The surface that this nanobody covers on its target, a RusA family crossover junction endodeoxyribonuclease from Eubacteriales, combines a proline-rich stretch near the N-terminus, the adjoining helical face and a loop near the C-terminus. The structures and binding effects described here may be plausible, but all are computed rather than measured.

Target sequence: MTIHFTVPGPPFGKQRPQHTKYGHDYTPKETRAYEEFAQKCFFAAAGSSFIPLQGALRIKIFAGYPIPKSISKKRRAAMLAGTELPTKKPDWDNIGKIICDALNGVAYKDDAQISDSTMRKRYIDGPGLVEVWISNL

Starting nanobody: QVQLQESGGGLVQPGGSLRLSCAASGSINDNTVVGWYRQAPGKQREPVAISYTEDTMNYAEPVKGRFTISRDNAQNKVYLQMNSLKPEDTAVYYCWLFNTVRLRESWGQGTQVTVSS

Predicted starting complex, target first:
Amino acid sequence: MTIHFTVPGPPFGKQRPQHTKYGHDYTPKETRAYEEFAQKCFFAAAGSSFIPLQGALRIKIFAGYPIPKSISKKRRAAMLAGTELPTKKPDWDNIGKIICDALNGVAYKDDAQISDSTMRKRYIDGPGLVEVWISNL
Amino acid sequence: QVQLQESGGGLVQPGGSLRLSCAASGSINDNTVVGWYRQAPGKQREPVAISYTEDTMNYAEPVKGRFTISRDNAQNKVYLQMNSLKPEDTAVYYCWLFNTVRLRESWGQGTQVTVSS
Repeated sequence: MTIHFTVPGPPFGKQRPQHTKYGHDYTPKETRAYEEFAQKCFFAAAGSSFIPLQGALRIKIFAGYPIPKSISKKRRAAMLAGTELPTKKPDWDNIGKIICDALNGVAYKDDAQISDSTMRKRYIDGPGLVEVWISNL
Repeated sequence: QVQLQESGGGLVQPGGSLRLSCAASGSINDNTVVGWYRQAPGKQREPVAISYTEDTMNYAEPVKGRFTISRDNAQNKVYLQMNSLKPEDTAVYYCWLFNTVRLRESWGQGTQVTVSS
């Protein structure tokens, strides 16, 4: 069984926990908001009664970056064709981290269950999105 | 912070129709996800209809085919057309907005919908 969902908006990466000199860690507000939004997108696709997947899992993530508005026609065509690829932030590992953390306890109990993963960063026409596929191995 | 104000709720008989409106104080655009949630007495707030783009919508299973979400980005408004209303649709309906760039959400104050035979 494969669950597929889309998180609208530009790709966003897990922010580092912030340490204060008073000794407390916290997750930045934006990281928390994106994780909660990704969970809403997951439940819209999977249903509110979804039972977390057990066993070893595969995850595939497609991160679609908006094409910049002020670029040449040649570069725009290359980006649409997939011959010019994104080489900017957010980094692939931070995108993977925030998506996988958002799905802990909802799609699966723990992202330790993910034994196979694929991440692709591509330019797309539009405001951006992240597509996610989760399946049993 | 975007402000949201719902209107159009009320009392209606089963099988009737209502149209909810939500006015936003800020822009609704391609980076804005909008939707309607509802909360029945004694229950948790649940999603009803979400407009991810002008062309992509998700509906909760109980309302599919009966409710339609739409948006007017030029006027910064969101609508919920509710047809074939049932007593189980009785709830406070909340307008919701999420800015996908700023990563911020806003909620309206809610409007009561009561479906009574």

Numbering runs sequentially along each chain, not by an antibody scheme, and residues belong to the nanobody unless assigned to the target. Each mutant is compared with the baseline, the best design up to that point.

## Positions 31 and 104

N31Y+R104T is favored by the calculation and becomes the baseline. In CDR1, Asn31 only grazes target Pro127, whereas Tyr31 lies against both Pro10 and Pro127 of the target, a natural pairing of aromatic and proline rings. In CDR3, Thr104 removes a positive charge near target Lys29, and Glu105 gains a salt bridge to target Lys40. Either substitution could be responsible.

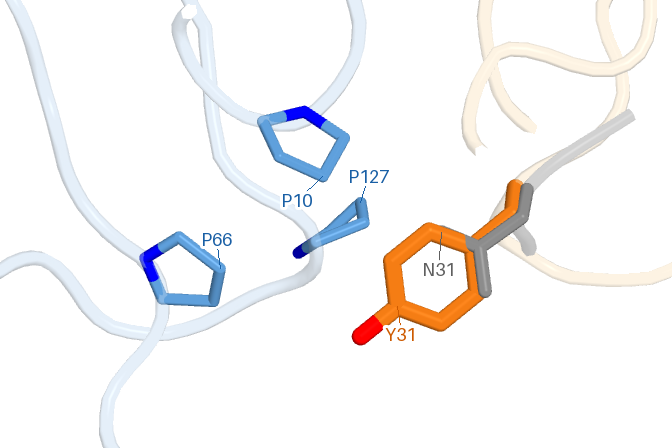
N31Y beside target Pro10, Pro66 and Pro127, with the old side chain gray, the new one orange and target residues blue. Each close-up shows one of several predicted models, with close polar atoms joined by dashes; the text counts only contacts that most of the models share.

## Position 98

The calculation strongly disfavors F98V. Phe98 in CDR3 rests on target Phe37, and with valine the nanobody cannot be placed reliably. The smaller side chain probably cannot replace that aromatic contact.

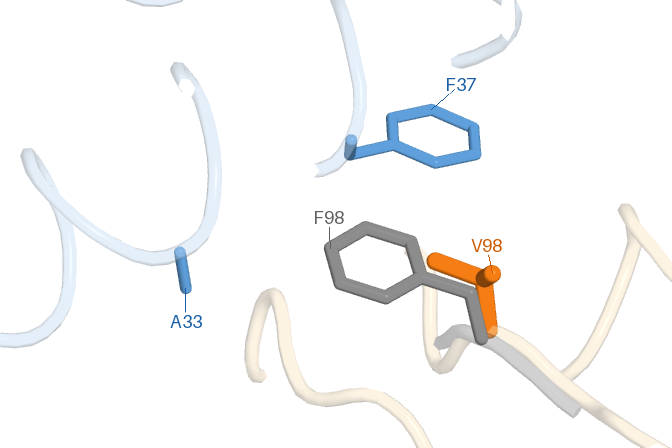
F98V laid onto the earlier pose, with target Ala33 and Phe37.

## Positions 58 and 102

N58A+R102K is essentially neutral and is not adopted. Alanine gives up the contact of CDR2 Asn58 with target Ala44, while neither arginine nor lysine at CDR3 position 102 engages the target steadily. Phe98 picks up target Ala33. The asparagine contact appears dispensable.

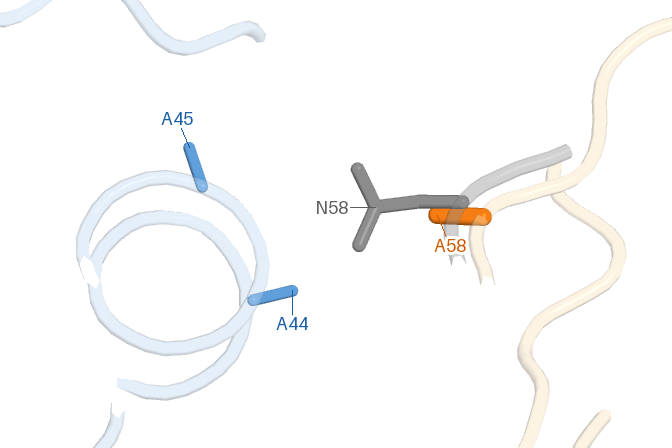
N58A near target Ala44 and Ala45.

## Position 30

D30E is favored and joins the baseline. Asp30 in CDR1 hardly reaches target Pro127, but glutamate settles against it, and Phe98 gains contact with target Ala33. The extra methylene plausibly supplies the reach while preserving the charge.

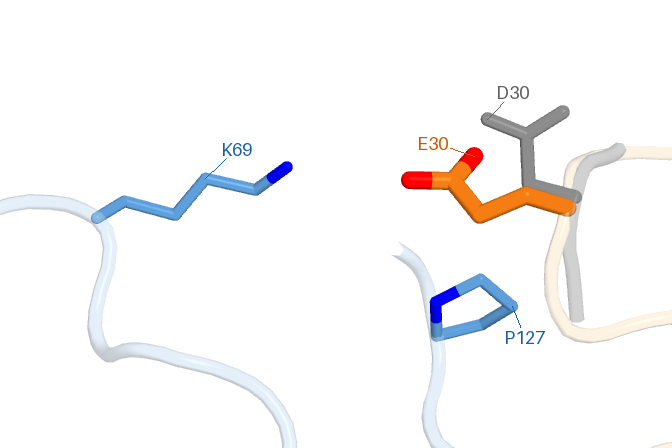
D30E with target Lys69 and Pro127.

## Position 33

V33M is heavily disfavored. Val33 in CDR1 fits against target Pro8 and Phe37, and the mutant has no dependable binding mode. Methionine is also hydrophobic, so its greater length and unbranched shape are the likely problem.

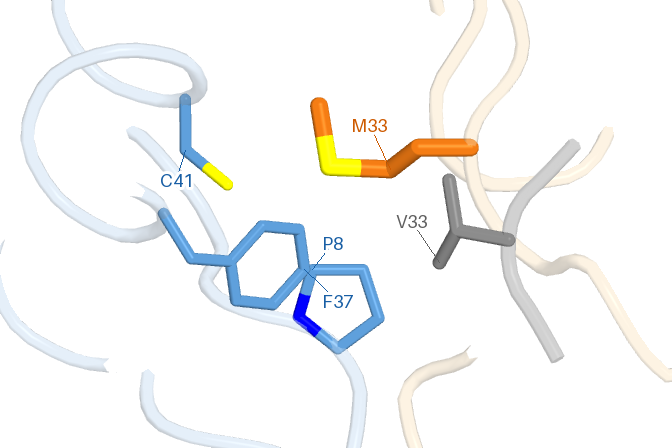
V33M with target Pro8, Phe37 and Cys41.

## Arginine at position 103

The calculation disfavors L103R. Leu103 in CDR3 nestles among target Phe12, Glu30 and Tyr34. Arginine keeps all three contacts, adding a salt bridge to that glutamate and a hydrogen bond to the target's Pro10 backbone. These additions may not repay the cost of stripping water from a charge in partly aromatic surroundings.

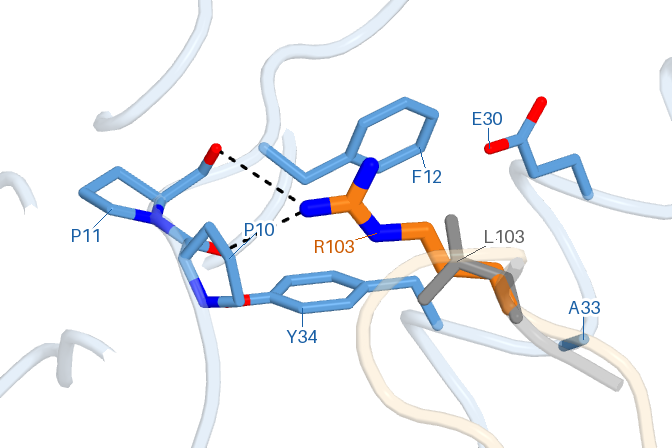
L103R among target Pro10, Phe12, Glu30 and Tyr34.

## Valine at position 103

L103V is disfavored by a wide margin. Valine touches leucine's partners plus target Ala33, but contacts shift elsewhere: Val33 and Tyr52 lose target Pro8, Thr100 loses target Gly9, and Tyr52 instead meets target Ala44 and the backbone of target Lys40. The shorter side chain seems to draw the nanobody away from the proline-rich stretch.

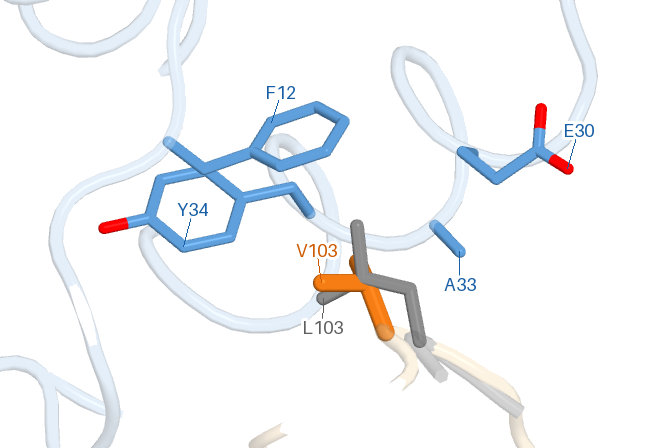
L103V among target Phe12, Glu30, Ala33 and Tyr34.

## Position 31

Y31L is strongly disfavored by the calculation. Leucine retains target Pro127 but loses target Pro10, and a new contact between Tyr52 and target Ala44 does not compensate. Spanning both prolines appears to take the broad tyrosine ring.

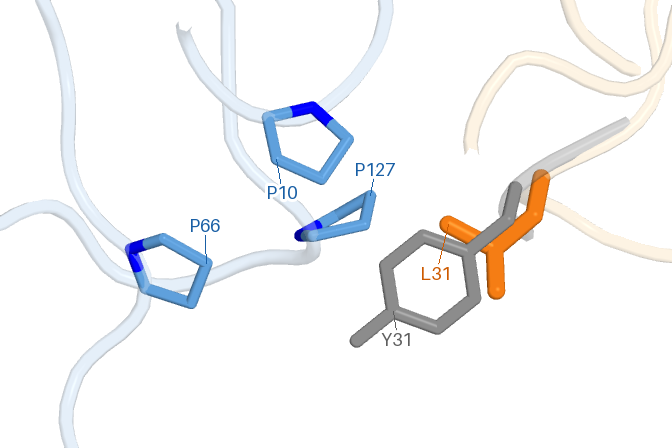
Y31L beside target Pro10, Pro66 and Pro127.

## Position 101

V101T is disfavored. Val101 in CDR3 leans on target Pro10, whereas threonine, similar in shape but polar, finds no lasting partner. Tyr31 also loses target Pro127 and Phe98 loses target Ala33, although framework Glu46 gains a hydrogen bond to target Ser48. A hydroxyl is probably a poor substitute for methyl against the proline ring.

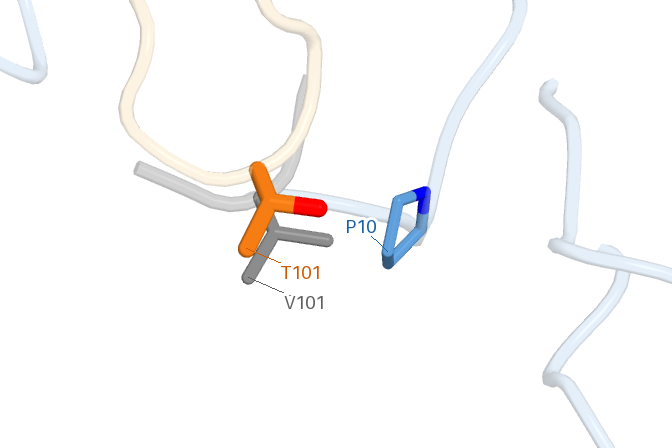
V101T next to target Pro10.

## Positions 96 and 103

The calculation sharply disfavors W96Y+L103Y. Trp96, at the base of CDR3, covers target Phe37 and Lys40, while Leu103 occupies the site by target Phe12 and Tyr34. The mutant's placement is uncertain. A smaller ring at 96, crowding at 103, or both could be the cause.

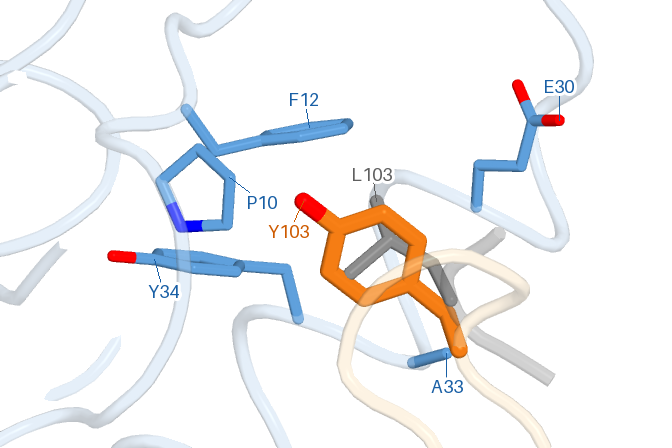
L103Y with target Pro10, Phe12, Glu30, Ala33 and Tyr34.

## Positions 33 and 98

V33M+F98Y is also heavily disfavored. Both original residues touch target Phe37, and no trustworthy complex emerges once they are replaced. Because V33M alone has this effect, the pair says little about tyrosine at 98.

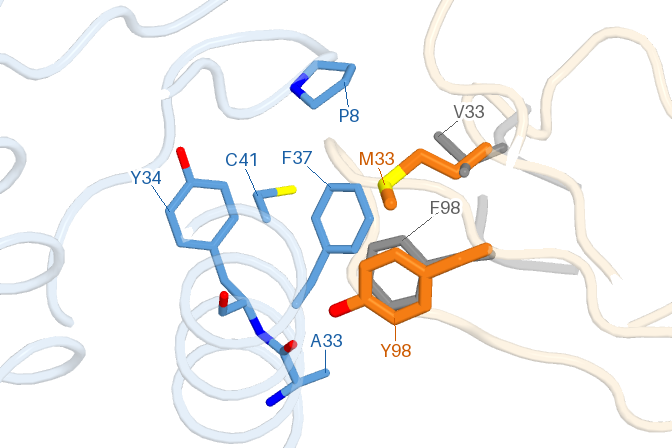
V33M+F98Y laid onto the earlier pose, with target Pro8, Ala33, Phe37 and Cys41.

## Positions 56 and 58

Favored by the calculation, T56K+N58I becomes the new baseline. CDR2 position 56 has no stable contact before or after. Ile58 stays against target Ala44 but gives up the hydrogen bond that Asn58 can make to its backbone. A nonpolar side chain may suit alanine better, though the two substitutions are not separated.

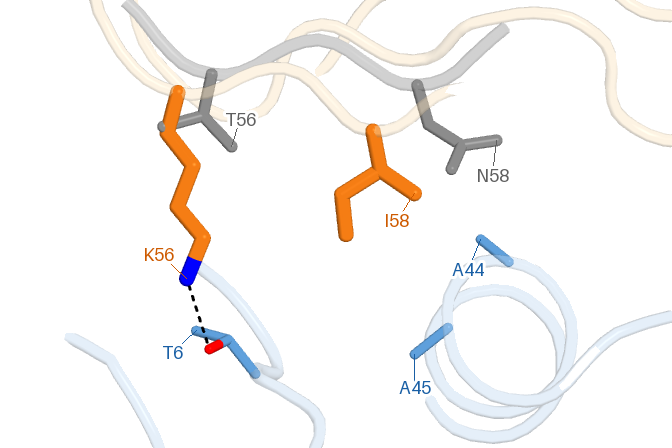
T56K+N58I near target Thr6, Ala44 and Ala45.

## Positions 58 and 100

I58S+T100W is disfavored. Ser58 only brushes target Ala44. In CDR3, Thr100 contacts target Pro8, Gly9 and Phe37, and tryptophan trades the last for target Pro10 and Pro127. Tyr31 loses both of those prolines and Val101 loses target Pro10, while Glu46 bonds to target Ser48. The bulky indole apparently displaces its neighbors, but serine may share the blame.

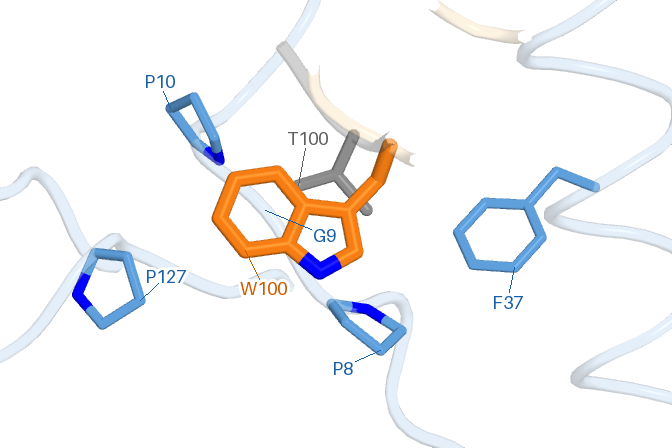
T100W with target Pro8, Gly9, Pro10, Phe37 and Pro127.

## Positions 52 and 58

The calculation is largely indifferent to Y52A+I58T, so the baseline stands. Alanine at CDR2 position 52 still touches target Pro8, as tyrosine does, and Thr58 keeps only a marginal contact with target Ala44. Neither large side chain seems essential.

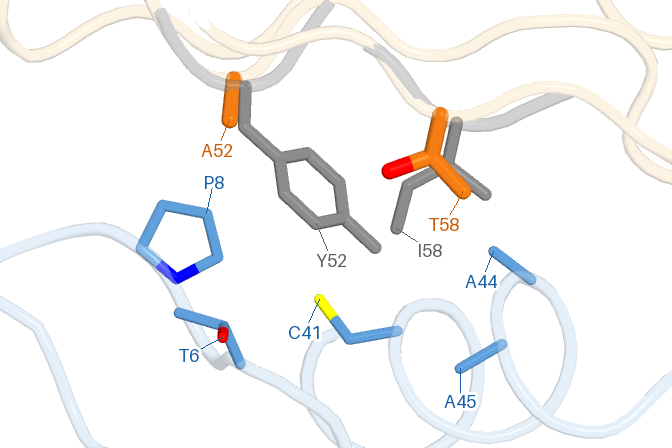
Y52A+I58T with target Thr6, Pro8, Cys41 and Ala44.

## Positions 30 and 98

E30P+F98S is strongly disfavored. In the baseline, Glu30 touches target Pro127 and now also forms a salt bridge with target Lys69, while Phe98 covers target Ala33 and Phe37. The mutant yields no reliable arrangement. Losing the phenyl ring could suffice, as F98V suggests, but proline also removes a charge and constrains CDR1.

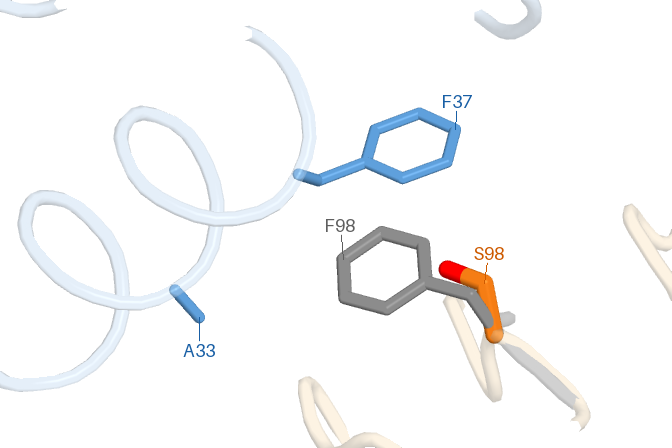
F98S laid onto the earlier pose, with target Ala33 and Phe37.

## Positions 52 and 56

Y52M+K56L makes little difference to the calculation and is not kept. Met52 preserves the contact with target Pro8 and adds target Cys41, while Leu56, like lysine, remains unengaged. Both positions look permissive.

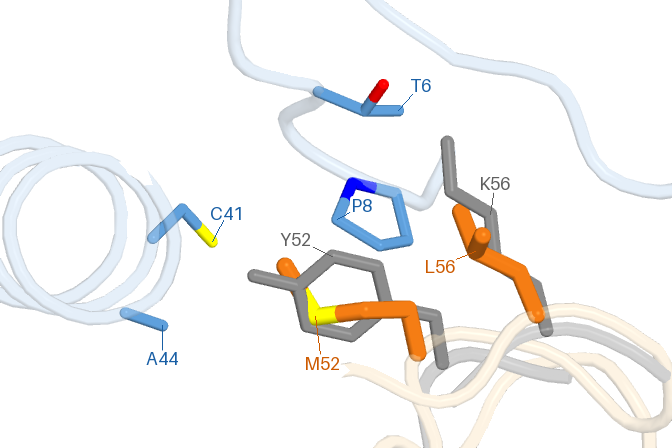
Y52M+K56L with target Thr6, Pro8, Cys41 and Ala44.

## Positions 33 and 52

V33S+Y52H is disfavored by a large margin. Ser33 keeps target Phe37 but loses target Pro8, while His52 touches both. Tyr31 comes away from its two target prolines, and Glu46 bonds to target Ser48. Since position 52 tolerates other changes, the small, polar serine is the likelier cause, though histidine is not tested alone.

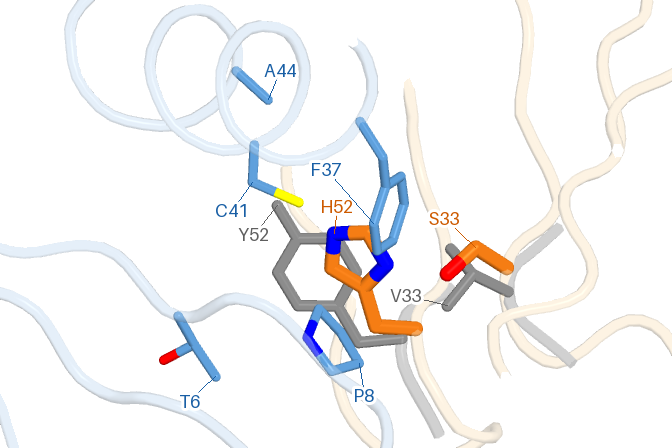
V33S+Y52H with target Pro8, Phe37, Cys41 and Ala44.

## Positions 58 and 105

The calculation strongly disfavors I58V+E105N. Val58 still meets target Ala44, but the nanobody adopts a different pose. Asn105 lacks the glutamate's salt bridge to target Lys40, instead touching target Ile124 and hydrogen-bonding to the target's Asp125 backbone. The lost charge pair plausibly helps orient CDR3, although its effect is not isolated.

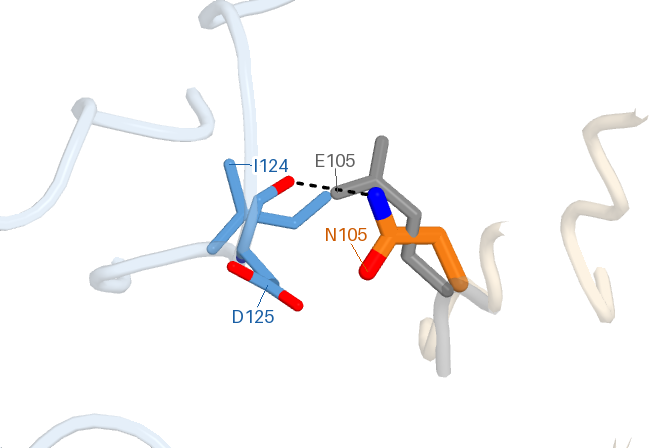
E105N with target Ile124 and Asp125, the old binder laid onto the new pose.

## What the predictions favor

The best design carries D30E+N31Y+T56K+N58I+R104T. It is greatly favored over the starting nanobody, and its interface is predicted with confidence.

Final nanobody: QVQLQESGGGLVQPGGSLRLSCAASGSINEYTVVGWYRQAPGKQREPVAISYTEDKMIYAEPVKGRFTISRDNAQNKVYLQMNSLKPEDTAVYYCWLFNTVRLTESWGQGTQVTVSS

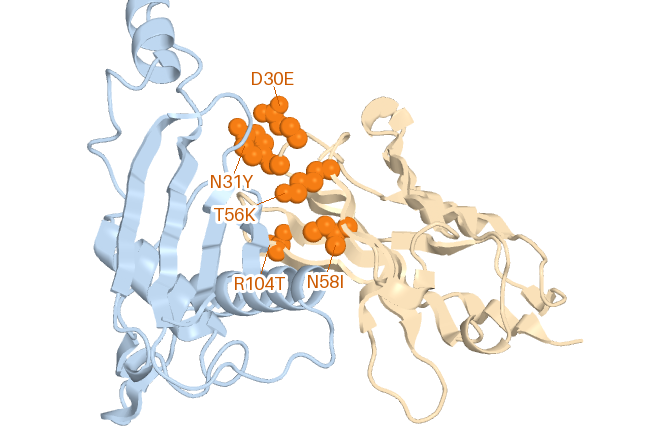
The final complex, with the target pale blue, the nanobody pale orange and the substituted side chains as orange spheres.

The predictions favor a closely fitted, mostly nonpolar center. Target Phe37 is met by compact Val33 and aromatic Phe98, along with Trp96 and Thr100, which are changed only in double mutants. The target's Pro10 and Pro127 call for a broad ring at 31, with nonpolar Val101 also against the former. The site formed by target Phe12, Glu30 and Tyr34 prefers leucine at 103.

Around this center, the favored design has glutamates at 30 and 105 facing target Lys69 and Lys40, and no positive charge at 104. Positions 52, 56 and 58 offer the most latitude. The changes to avoid are shrinking 31, 98 or 103, lengthening 33, and making 101 or 103 polar, and probably also making 33 polar, enlarging 100 or neutralizing 105. Added contacts do not necessarily improve predicted binding, especially when they come at the expense of the target's prolines.